The target was an Hpt domain-containing protein from Alphaproteobacteria, and the sequence used may represent a single domain of it. Its binding site was a largely helical surface that combined aliphatic and aromatic side chains with several acidic ones.

Target sequence: MSIEDVVFLQPVEPVSLDSSVHQNLSQAFGPANQMTHADDLFEDFVVCLSSVDSAWSAAEFDRLSNQSEMLVAMSEQLGLVQCAAAARQIACLIAARDDVALAAVVARAVRLGEMSLTSVLEFAYRSN

Starting nanobody (VHH) sequence: EVQLVESGGGLVQPGGSLTLSCAASGFSVSNYIMAWYRQAPGKKRELVAAITVRDYPSYMDSVKGRFTISRDNAKNSVYLQMNSLRAEDTAVYYCARIDSSTVTLLSWGQGTLVTVSS

Predicted structure:
């Protein structure tokens, strides 16, 4: 039994952001983009990410599939390529009924989304 | 006038706990992303935790499971509960207000010093 077989609440493998994330966020949120965001894209992404996490925790797989598709769309709009890729795998793994791979990919997608939120918030600080 | 006043910092032993408070005036904390940043001696300021308008918390990896950000709209305040403190957590902690639509830093306070003795 490896240490990863112990009941951990943490992801089983490390995750890191693509070096291009900061450039993509500059396009989405930088000073050059001064239009008012009526839909609050950042808050919508956060709500969607929270919904993916909660659907997984509640084993609500229809909701998980629907919210992961929305997460793909929002991640692509924000240029968060890695988060979008992980979110795309969720629907496939639900259909394949591979619960071990699904758990790993959901954890990866949630972590990538959370790291991306941190990068957006650090961008806000450095842009001043 | 917008103000953010941090408090609750102090000297604590490793493994100890502190609660930081951020009292806001001139705006409602419920309408903004609120965040804690920290700056350790000789290091750049870094994000520690944030809480969105919809109360979704975010944390840097090194504090996950140890720190909790929360918001009290009735007291117009934001808190950072810090447990299992380590020497690496020694820093000046700053409360920040961020616009949720543009993700733009709008204001921040003077900071409160946390020293973990070891």
């Amino acid at each position: 039994m490896s240490i990863e077989d112990v009941v951990f609440l943490q992801p089983v493998e490390p995750v890191s952001l693509d070096s291009s994330v900061h450039q993509n966020l500059s396009q989405a949120f930088g000073p050059a983009n001064q239009m008012t965001h009526a839909d609050d894209l950042f808050e919508d992404f956060v709500v969607c990410l929270s919904s993916v996490d909660s659907a997984w925790s509640a084993a609500e797989f229809d909701r998980l599939s629907n919210q992961s598709e929305m997460l793909v769309a929002m991640s692509e709009q924000l240029g968060l390529v890695q988060c979008a890729a992980a979110a795309r795998q969720i629907a496939c793994l639900i259909a394949a009924r591979d619960d071990v791979a699904l758990a790993a990919v959901v954890a990866r997608a949630v972590r990538l989304g959370e790291m991306s939120l941190t990068s957006v918030l650090e961008f806000a600080y450095r842009s001043n | 006038e917008v103000q953010l006043v941090e408090s609750g910092g102090g000297l604590v032993q490793p493994g100890g706990s502190l609660t930081l408070s951020c009292a806001a005036s001139g705006f409602s904390v419920s309408n903004y992303i609120m965040a804690w940043y920290r700056q350790a001696p000789g290091k750049k300021r870094e994000l520690v935790a944030a809480i969105t308008v919809r109360d979704y918390p975010s944390y840097m990896d090194s504090v996950k499971g140890r720190f909790t950000i929360s918001r009290d709209n009735a007291k117009n305040s934001v808190y950072l509960q810090m447990n299992s403190l380590r020497a690496e957590d020694t820093a000046v902690y700053y409360c920040a207000r961020i616009d949720s639509s543009t993700v733009t830093l709008l204001s921040w306070g003077q900071g409160t010093l946390v020293t973990v003795s070891s």

All structures were predicted, and every statement about binding rests on computed assessments of their interfaces, not on measurement. Residues are numbered sequentially along each chain, not by an antibody scheme.

In the starting model, binder CDR2 residues Thr52, Val53, Arg54 and Tyr56 lay along the target helix spanning Glu43 to Ser50. Ile33 of CDR1 and Val103 of CDR3 together covered target Phe29, Phe42, Val120 and Leu121. Framework residues Tyr37, Arg45, Leu47 and Trp108 met the target between Thr118 and Tyr125, and binder Lys64 formed a salt bridge with target Glu114. Each step made replacements in the incumbent, the best binder so far, and was judged against it.

Step 1, Ile98Met/Ser101Leu, ranked far worse than the starting design. In CDR3, Ile98 had only grazed target Leu121, whereas Ser101 had hydrogen-bonded to target Asp40. Leucine has no hydroxyl to offer a carboxylate, which may have mattered, but the variant could not be placed reliably and neither replacement was tested alone.

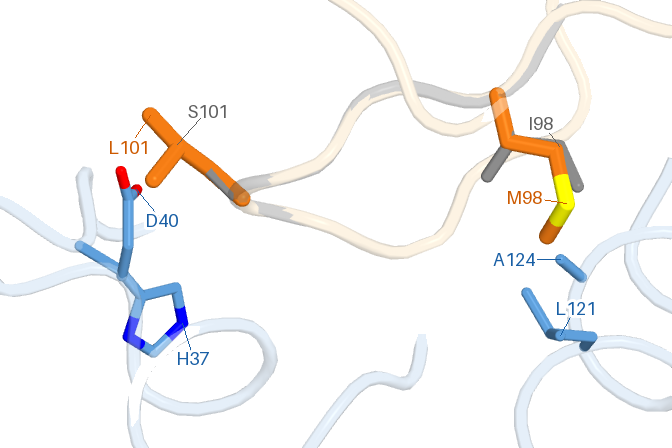
Ser101Leu and Ile98Met, laid onto the earlier pose near target His37, Asp40, Leu121 and Ala124, with old side chains in gray, new ones in orange and target residues in blue. In every panel, a dashed line is a polar contact in that particular model; the text follows the consensus of the predictions, so the two can differ.

In step 2, Tyr56Asp/Val103Ile scored far below the incumbent. The CDR2 tyrosine had rested on target Val46, Leu49 and Ser50, and the CDR3 valine on target Phe29, Phe42 and Val120. No dependable pose emerged. Exchanging a broad ring for a short, negative side chain plausibly suited this partly hydrophobic, partly acidic surface poorly, although the larger isoleucine could also have contributed.

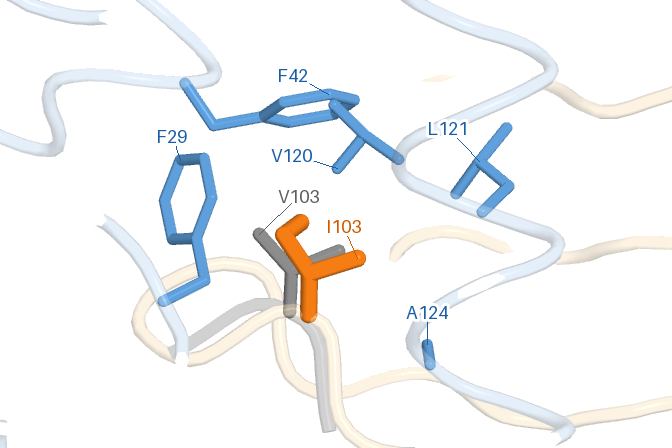
Val103Ile, superimposed on the earlier pose, with target Phe29, Phe42, Val120, Leu121 and Ala124.

Predicted binding was much weaker with Ala50Val/Thr102Tyr in step 3. Ala50 of CDR2 had made marginal contact with target Leu121, as had Thr102 of CDR3 with target Phe29. Both replacements added bulk where room may have been limited, but the modelled complex was too uncertain to show this.

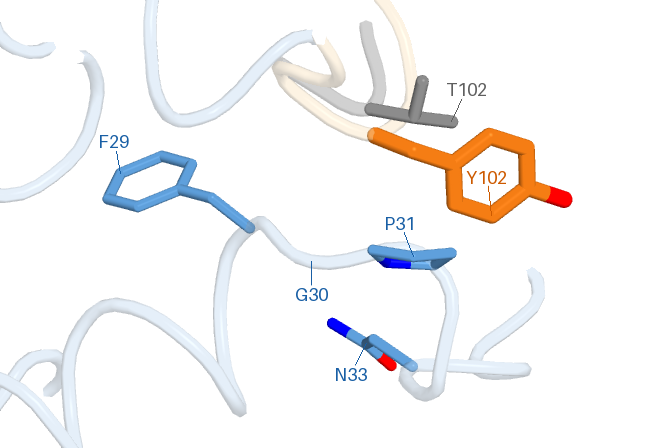
Thr102Tyr beside target Phe29, Gly30, Pro31 and Asn33.

Step 4 introduced Thr52Asn/Tyr59Asn, which was expected to reduce affinity greatly. Within CDR2, Thr52 had packed against target Val46, and Tyr59 had brushed target Thr118. The asparagines removed a methyl group and an aromatic ring, so lost nonpolar surface was a possible cause, though the variant had no trustworthy pose.

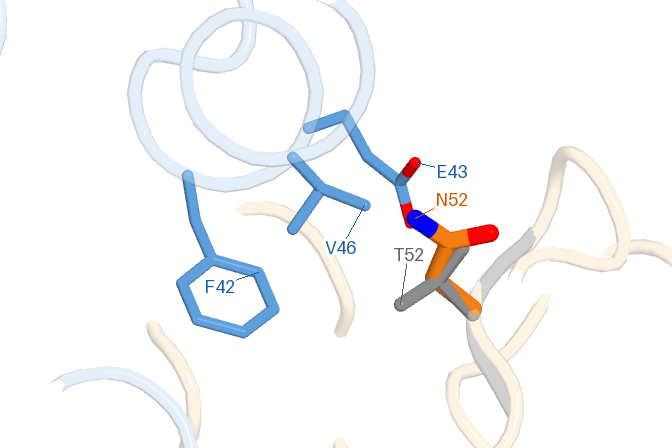
Thr52Asn, overlaid on the earlier pose, with target Phe42, Glu43 and Val46.

Ser28Thr/Thr104Ser, in step 5, ranked about level with the incumbent. CDR1 position 28 had no persistent target contact with either side chain. In CDR3, Thr104 had lightly touched target Ala124 and Asn128, and serine retained the former contact. These conservative, peripheral replacements appeared to be tolerated but were not kept.

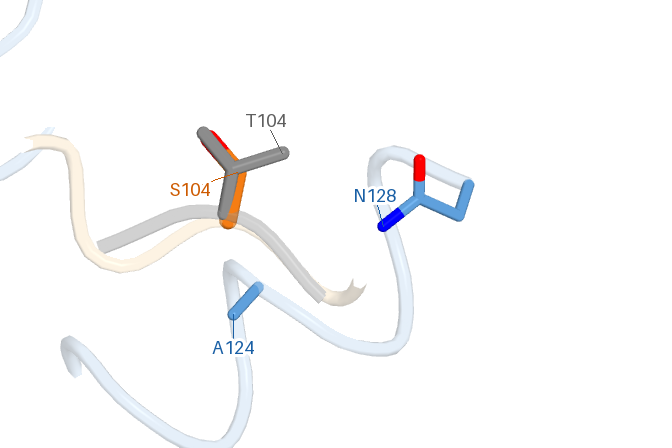
Thr104Ser next to target Ala124 and Asn128.

In step 6, Val29Phe/Leu105Phe scored below the incumbent. Leu105 of CDR3 had lain against target Tyr125 and Asn128, with a backbone hydrogen bond to the latter, while Val29 of CDR1 had no lasting target contact. The variant's placement was uncertain, leaving open whether the added rings disturbed the interface or the binder's own loops.

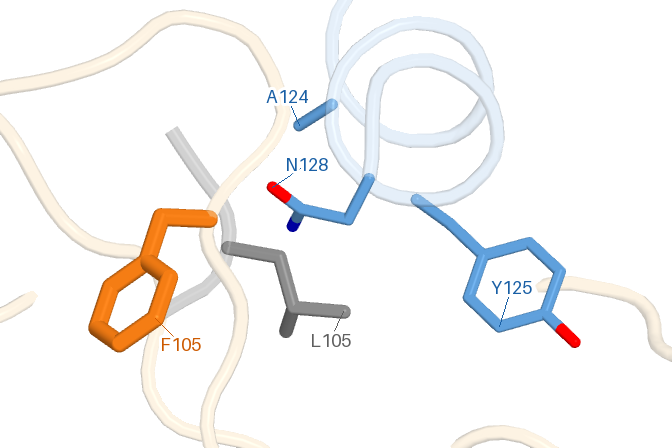
Leu105Phe, laid onto the earlier pose, with target Ala124, Tyr125 and Asn128.

Step 7, Val53Asn/Val103Phe, gave much weaker predicted binding. Val53 of CDR2 had engaged target Glu43 through packing and a backbone hydrogen bond, and binder Val103 had occupied the hydrophobic patch around target Phe42. A phenyl ring may have been too large there, but without a reliable pose this remained conjecture.

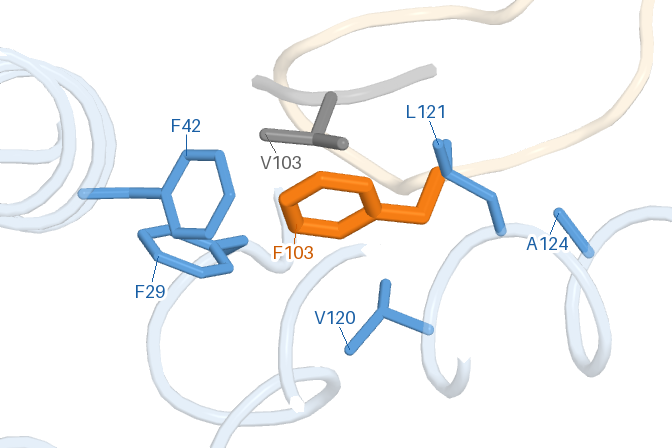
Val103Phe among target Phe29, Phe42, Val120, Leu121 and Ala124.

Step 8 introduced Ile98Val/Leu105Val, which was expected to enhance affinity. Binder Val98 stayed at the margin, near target Leu121 and Ala124. Binder Val105 gave up the leucine's contacts with target Asn128, kept target Tyr125, and both packed against target Ala124 and formed a main-chain hydrogen bond with its backbone. The shorter side chains may have let CDR3 settle closer to this helix. Elsewhere, hydrogen bonds appeared between binder Leu47 and target Glu122 and between binder Tyr56 and target Glu114, while binder Arg45 stopped packing against target Tyr125. Both valines were carried forward.

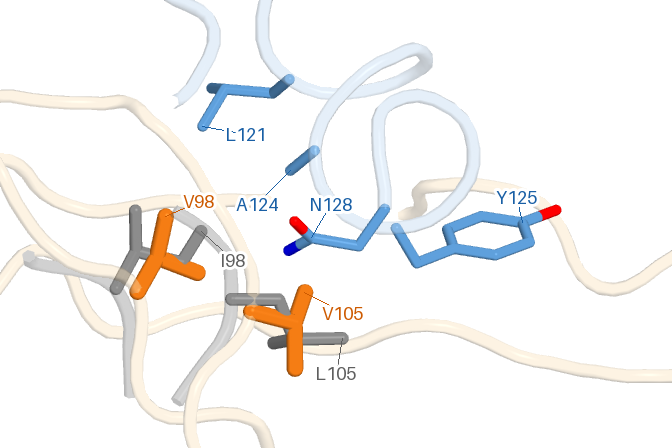
Leu105Val and Ile98Val with target Leu121, Ala124, Tyr125 and Asn128.

Against this new incumbent, Tyr59Val/Thr104Ile ranked far worse in step 9. Binder Tyr59 had only skimmed target Thr118, and binder Thr104 had been similarly loose against target Ala124, Ser127 and Asn128. The variant yielded no credible pose, and such slight contacts did not explain so large a decline.

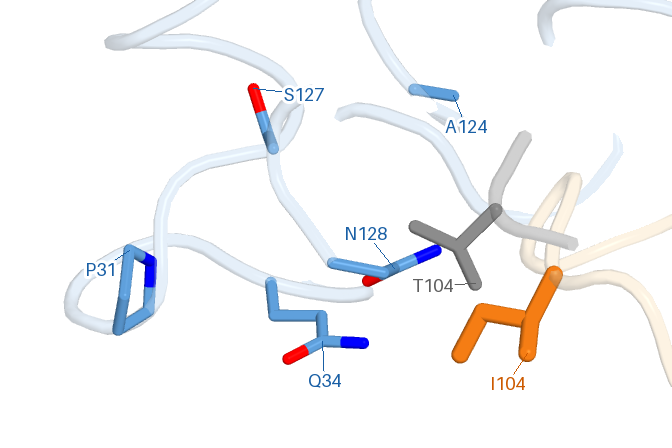
Thr104Ile near target Pro31, Gln34, Ala124, Ser127 and Asn128.

In step 10, Val53Tyr/Thr104Leu scored far below the incumbent. An aromatic ring replaced the valine that had contacted target Glu43, and a larger, nonpolar residue again replaced the lightly engaged CDR3 threonine. The binding geometry was unresolved. The resemblance to step 9 suggested that binder position 104 disfavored such residues, although neither step isolated it.

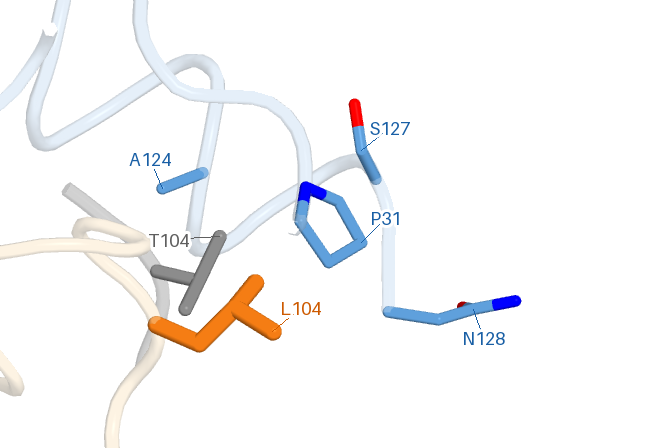
Thr104Leu with target Pro31, Ala124, Ser127 and Asn128.

Predicted binding was weaker for Val103Tyr/Thr104Leu in step 11. Binder Tyr103 retained the valine's partners, target Phe29, Phe42 and Val120, and added Leu121, while binder Leu104 now packed against target Ala124 and Asn128. Contacts also formed with target Leu117 and Glu122. However, binder Ile33 left target Phe42, and framework Tyr37 and Arg45 lost their hydrogen bonds to target Leu121 and Tyr125. The bulkier CDR3 seemed to gain local packing by shifting the rest of the interface.

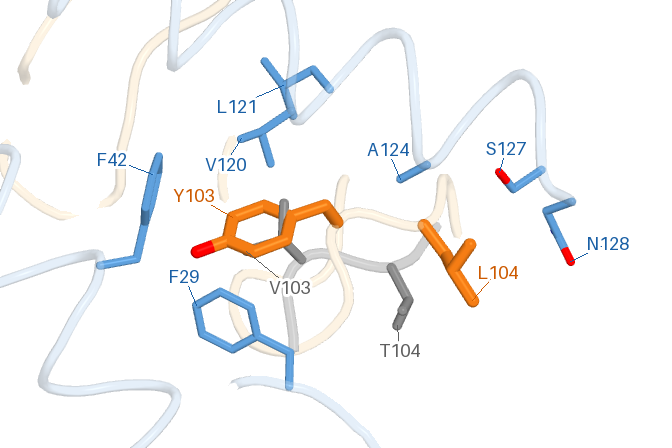
Val103Tyr and Thr104Leu amid target Phe29, Phe42, Val120, Leu121, Ala124 and Asn128.

Step 12, Val53Arg/Ser58Leu, ranked far better than the incumbent. Binder Arg53 preserved the valine's contacts with target Glu43 and added a salt bridge to target Asp40. Further along CDR2, Ser58 had scarcely reached target Leu117 and Thr118, whereas leucine packed against target Glu114 and Leu117, probably burying nonpolar surface that serine left exposed. Binder Met60 gained contact with target Glu122, while binder Arg54 lost polar interactions with target Glu43 and Asp44, and binder Tyr56 left target Leu117. Both replacements were carried forward.

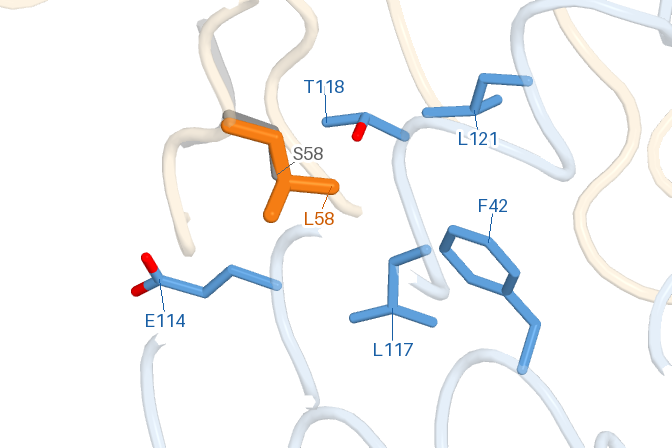
Ser58Leu facing target Phe42, Glu114, Leu117, Thr118 and Leu121.

In step 13, Arg53Val/Leu58Thr was expected to reduce affinity sharply. Restoring valine removed the salt bridge to target Asp40 but preserved the contacts with target Glu43. Threonine lay against target Thr118 instead of Glu114 and Leu117, and was probably too short and polar to substitute for leucine. Binder Met60 also lost its packing with target Thr118 and Glu122, as did binder Thr104 with target Pro31.

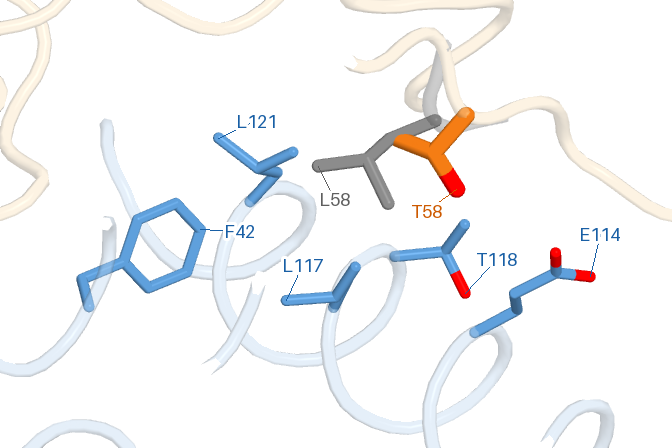
Leu58Thr facing target Phe42, Glu114, Leu117, Thr118 and Leu121.

Thr52Met/Leu58Tyr scored far below the incumbent in step 14. Methionine extended the threonine's contact with target Val46 to Phe42 and Glu43. Tyrosine packed against target Leu117 and Leu121 and hydrogen-bonded to target Thr118 and the Glu114 backbone. Despite these and other gains, binder Tyr56 lost its hold on target Glu114, and binder Leu47 left target Thr118. The larger residues may have displaced neighbors that already fitted well.

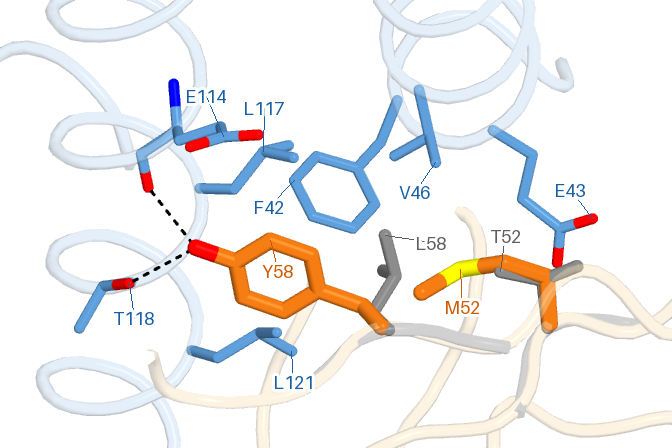
Leu58Tyr and Thr52Met, with the old binder laid onto the new pose, near target Phe42, Glu43, Val46, Glu114, Leu117, Thr118 and Leu121.

Step 15, Tyr56Arg/Ser100Thr, ranked worse. Arginine still lay against target Val46 and Ser50 but, despite its complementary charge, did not reproduce the tyrosine's packing or hydrogen bond with target Glu114. In CDR3, the hydrogen bond from Ser100 to target Asp40 gave way to faint contacts with target Asp40 and Phe42. Either loss could have contributed, and CDR2 contacts around target Glu43 were also rearranged.

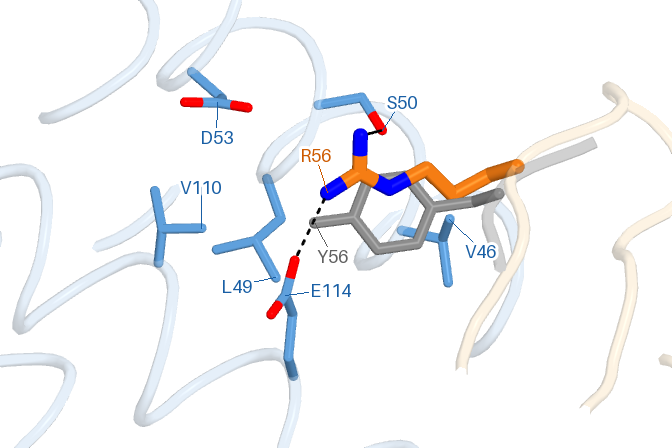
Tyr56Arg alongside target Val46, Leu49, Ser50, Asp53, Val110 and Glu114.

With Arg53Gly/Ser101Pro in step 16, predicted binding was essentially unchanged. Glycine lost the salt bridge to target Asp40 and the packing against target Glu43, yet kept the backbone hydrogen bond to the latter. Proline packed against target Asp40, which binder Ser101 by then only grazed. The arginine side chain thus appeared dispensable, pointing to binder Leu58 as the larger contributor in step 12, although proline may have offset a loss. The incumbent was retained.

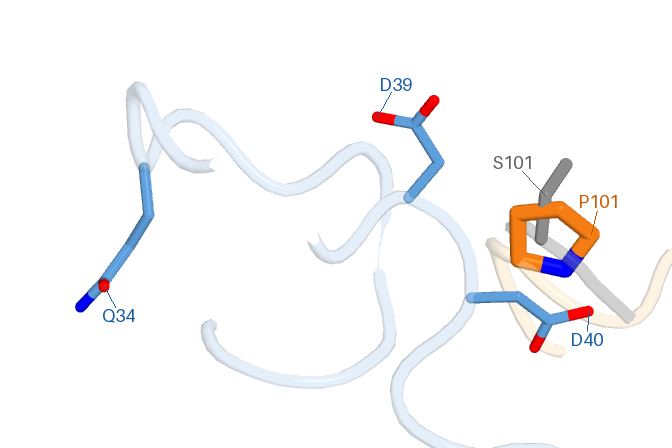
Ser101Pro beside target Gln34, Asp39 and Asp40.

In step 17, Arg53Thr/Leu58Ala ranked far worse than the incumbent. Threonine added a hydrogen bond to target Glu43 but lacked the salt bridge to target Asp40. Alanine surrendered the packing against target Glu114 and Leu117 and only just reached Thr118. Binder Ser100 also lost its hydrogen bond to target Asp40. Given the tolerance of glycine in step 16, removal of the leucine was the likelier cause.

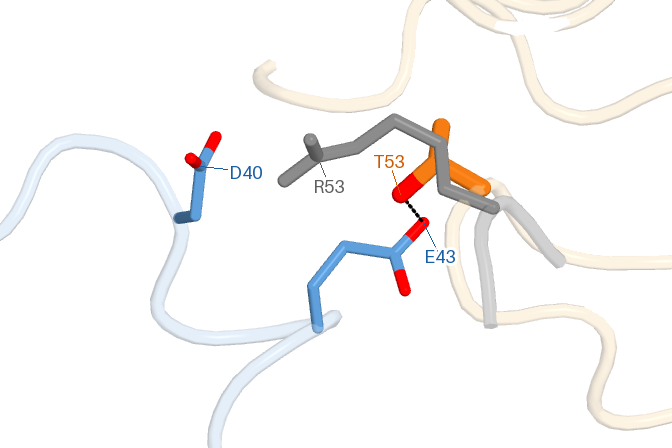
Arg53Thr with target Asp40 and Glu43.

Step 18 introduced Thr52His/Tyr56Asn, and predicted binding was much weaker. Histidine kept the contact with target Val46 and added Phe42. Asparagine touched target Val46 and hydrogen-bonded to target Ser50, but appeared too short to span to target Glu114 as tyrosine had. Binder Met60 and Ser100 also lost interactions with target Glu122 and Asp40, respectively. The effects of the two replacements could not be separated.

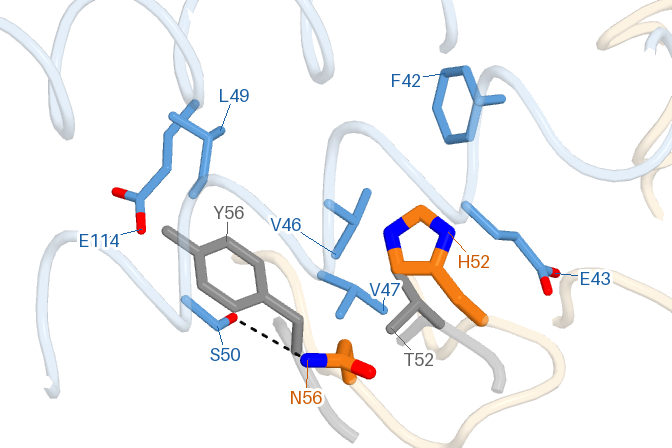
Tyr56Asn and Thr52His near target Phe42, Glu43, Val46, Ser50 and Glu114.

The best design overall was that of step 12, which carried Val53Arg/Ser58Leu/Ile98Val/Leu105Val. It ranked far better than the starting design, and its interface was predicted with confidence.

Final sequence: EVQLVESGGGLVQPGGSLTLSCAASGFSVSNYIMAWYRQAPGKKRELVAAITRRDYPLYMDSVKGRFTISRDNAKNSVYLQMNSLRAEDTAVYYCARVDSSTVTVLSWGQGTLVTVSS

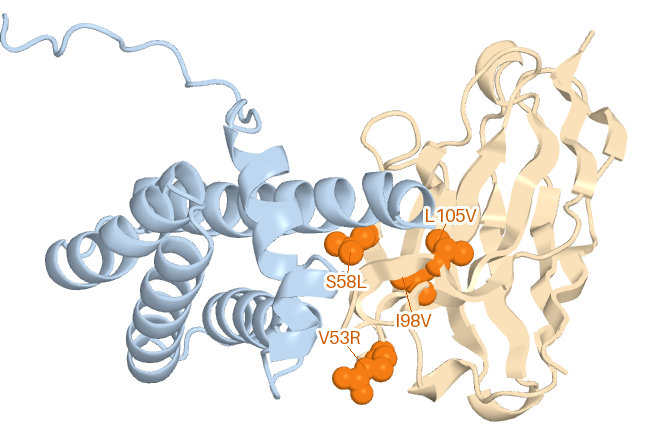
The whole final complex, with the target in pale blue, the binder in pale orange and the side chains that differ from the start as orange spheres.

Taken together, the predictions favored a binder that covered the target's hydrophobic helical surface with closely fitting side chains and offered polar partners to the nearby acids. In CDR2, this meant leucine at position 58 against target Glu114 and Leu117, tyrosine at 56 spanning target Val46 and Glu114, and a compact threonine at 52. Binder position 53 supplied a backbone hydrogen bond to target Glu43, with arginine adding a possibly optional salt bridge. In CDR3, the preferred residues were small: valine at 103 on target Phe29, Phe42 and Val120, valines at 98 and 105 near target Ala124, and serine at 100 for target Asp40. Binder Ile33, Tyr37, Arg45, Leu47, Met60, Lys64 and Trp108 supported the modelled interface but were never varied.

The predictions disfavored variants with smaller or aromatic residues in place of binder Leu58, those lacking binder Thr52, Tyr56 or Tyr59, and those with added bulk at binder positions 102 to 105. Because replacements came in pairs, these single-position preferences remained inferences. Extra contacts from a larger side chain did not improve predicted binding when established contacts elsewhere were lost.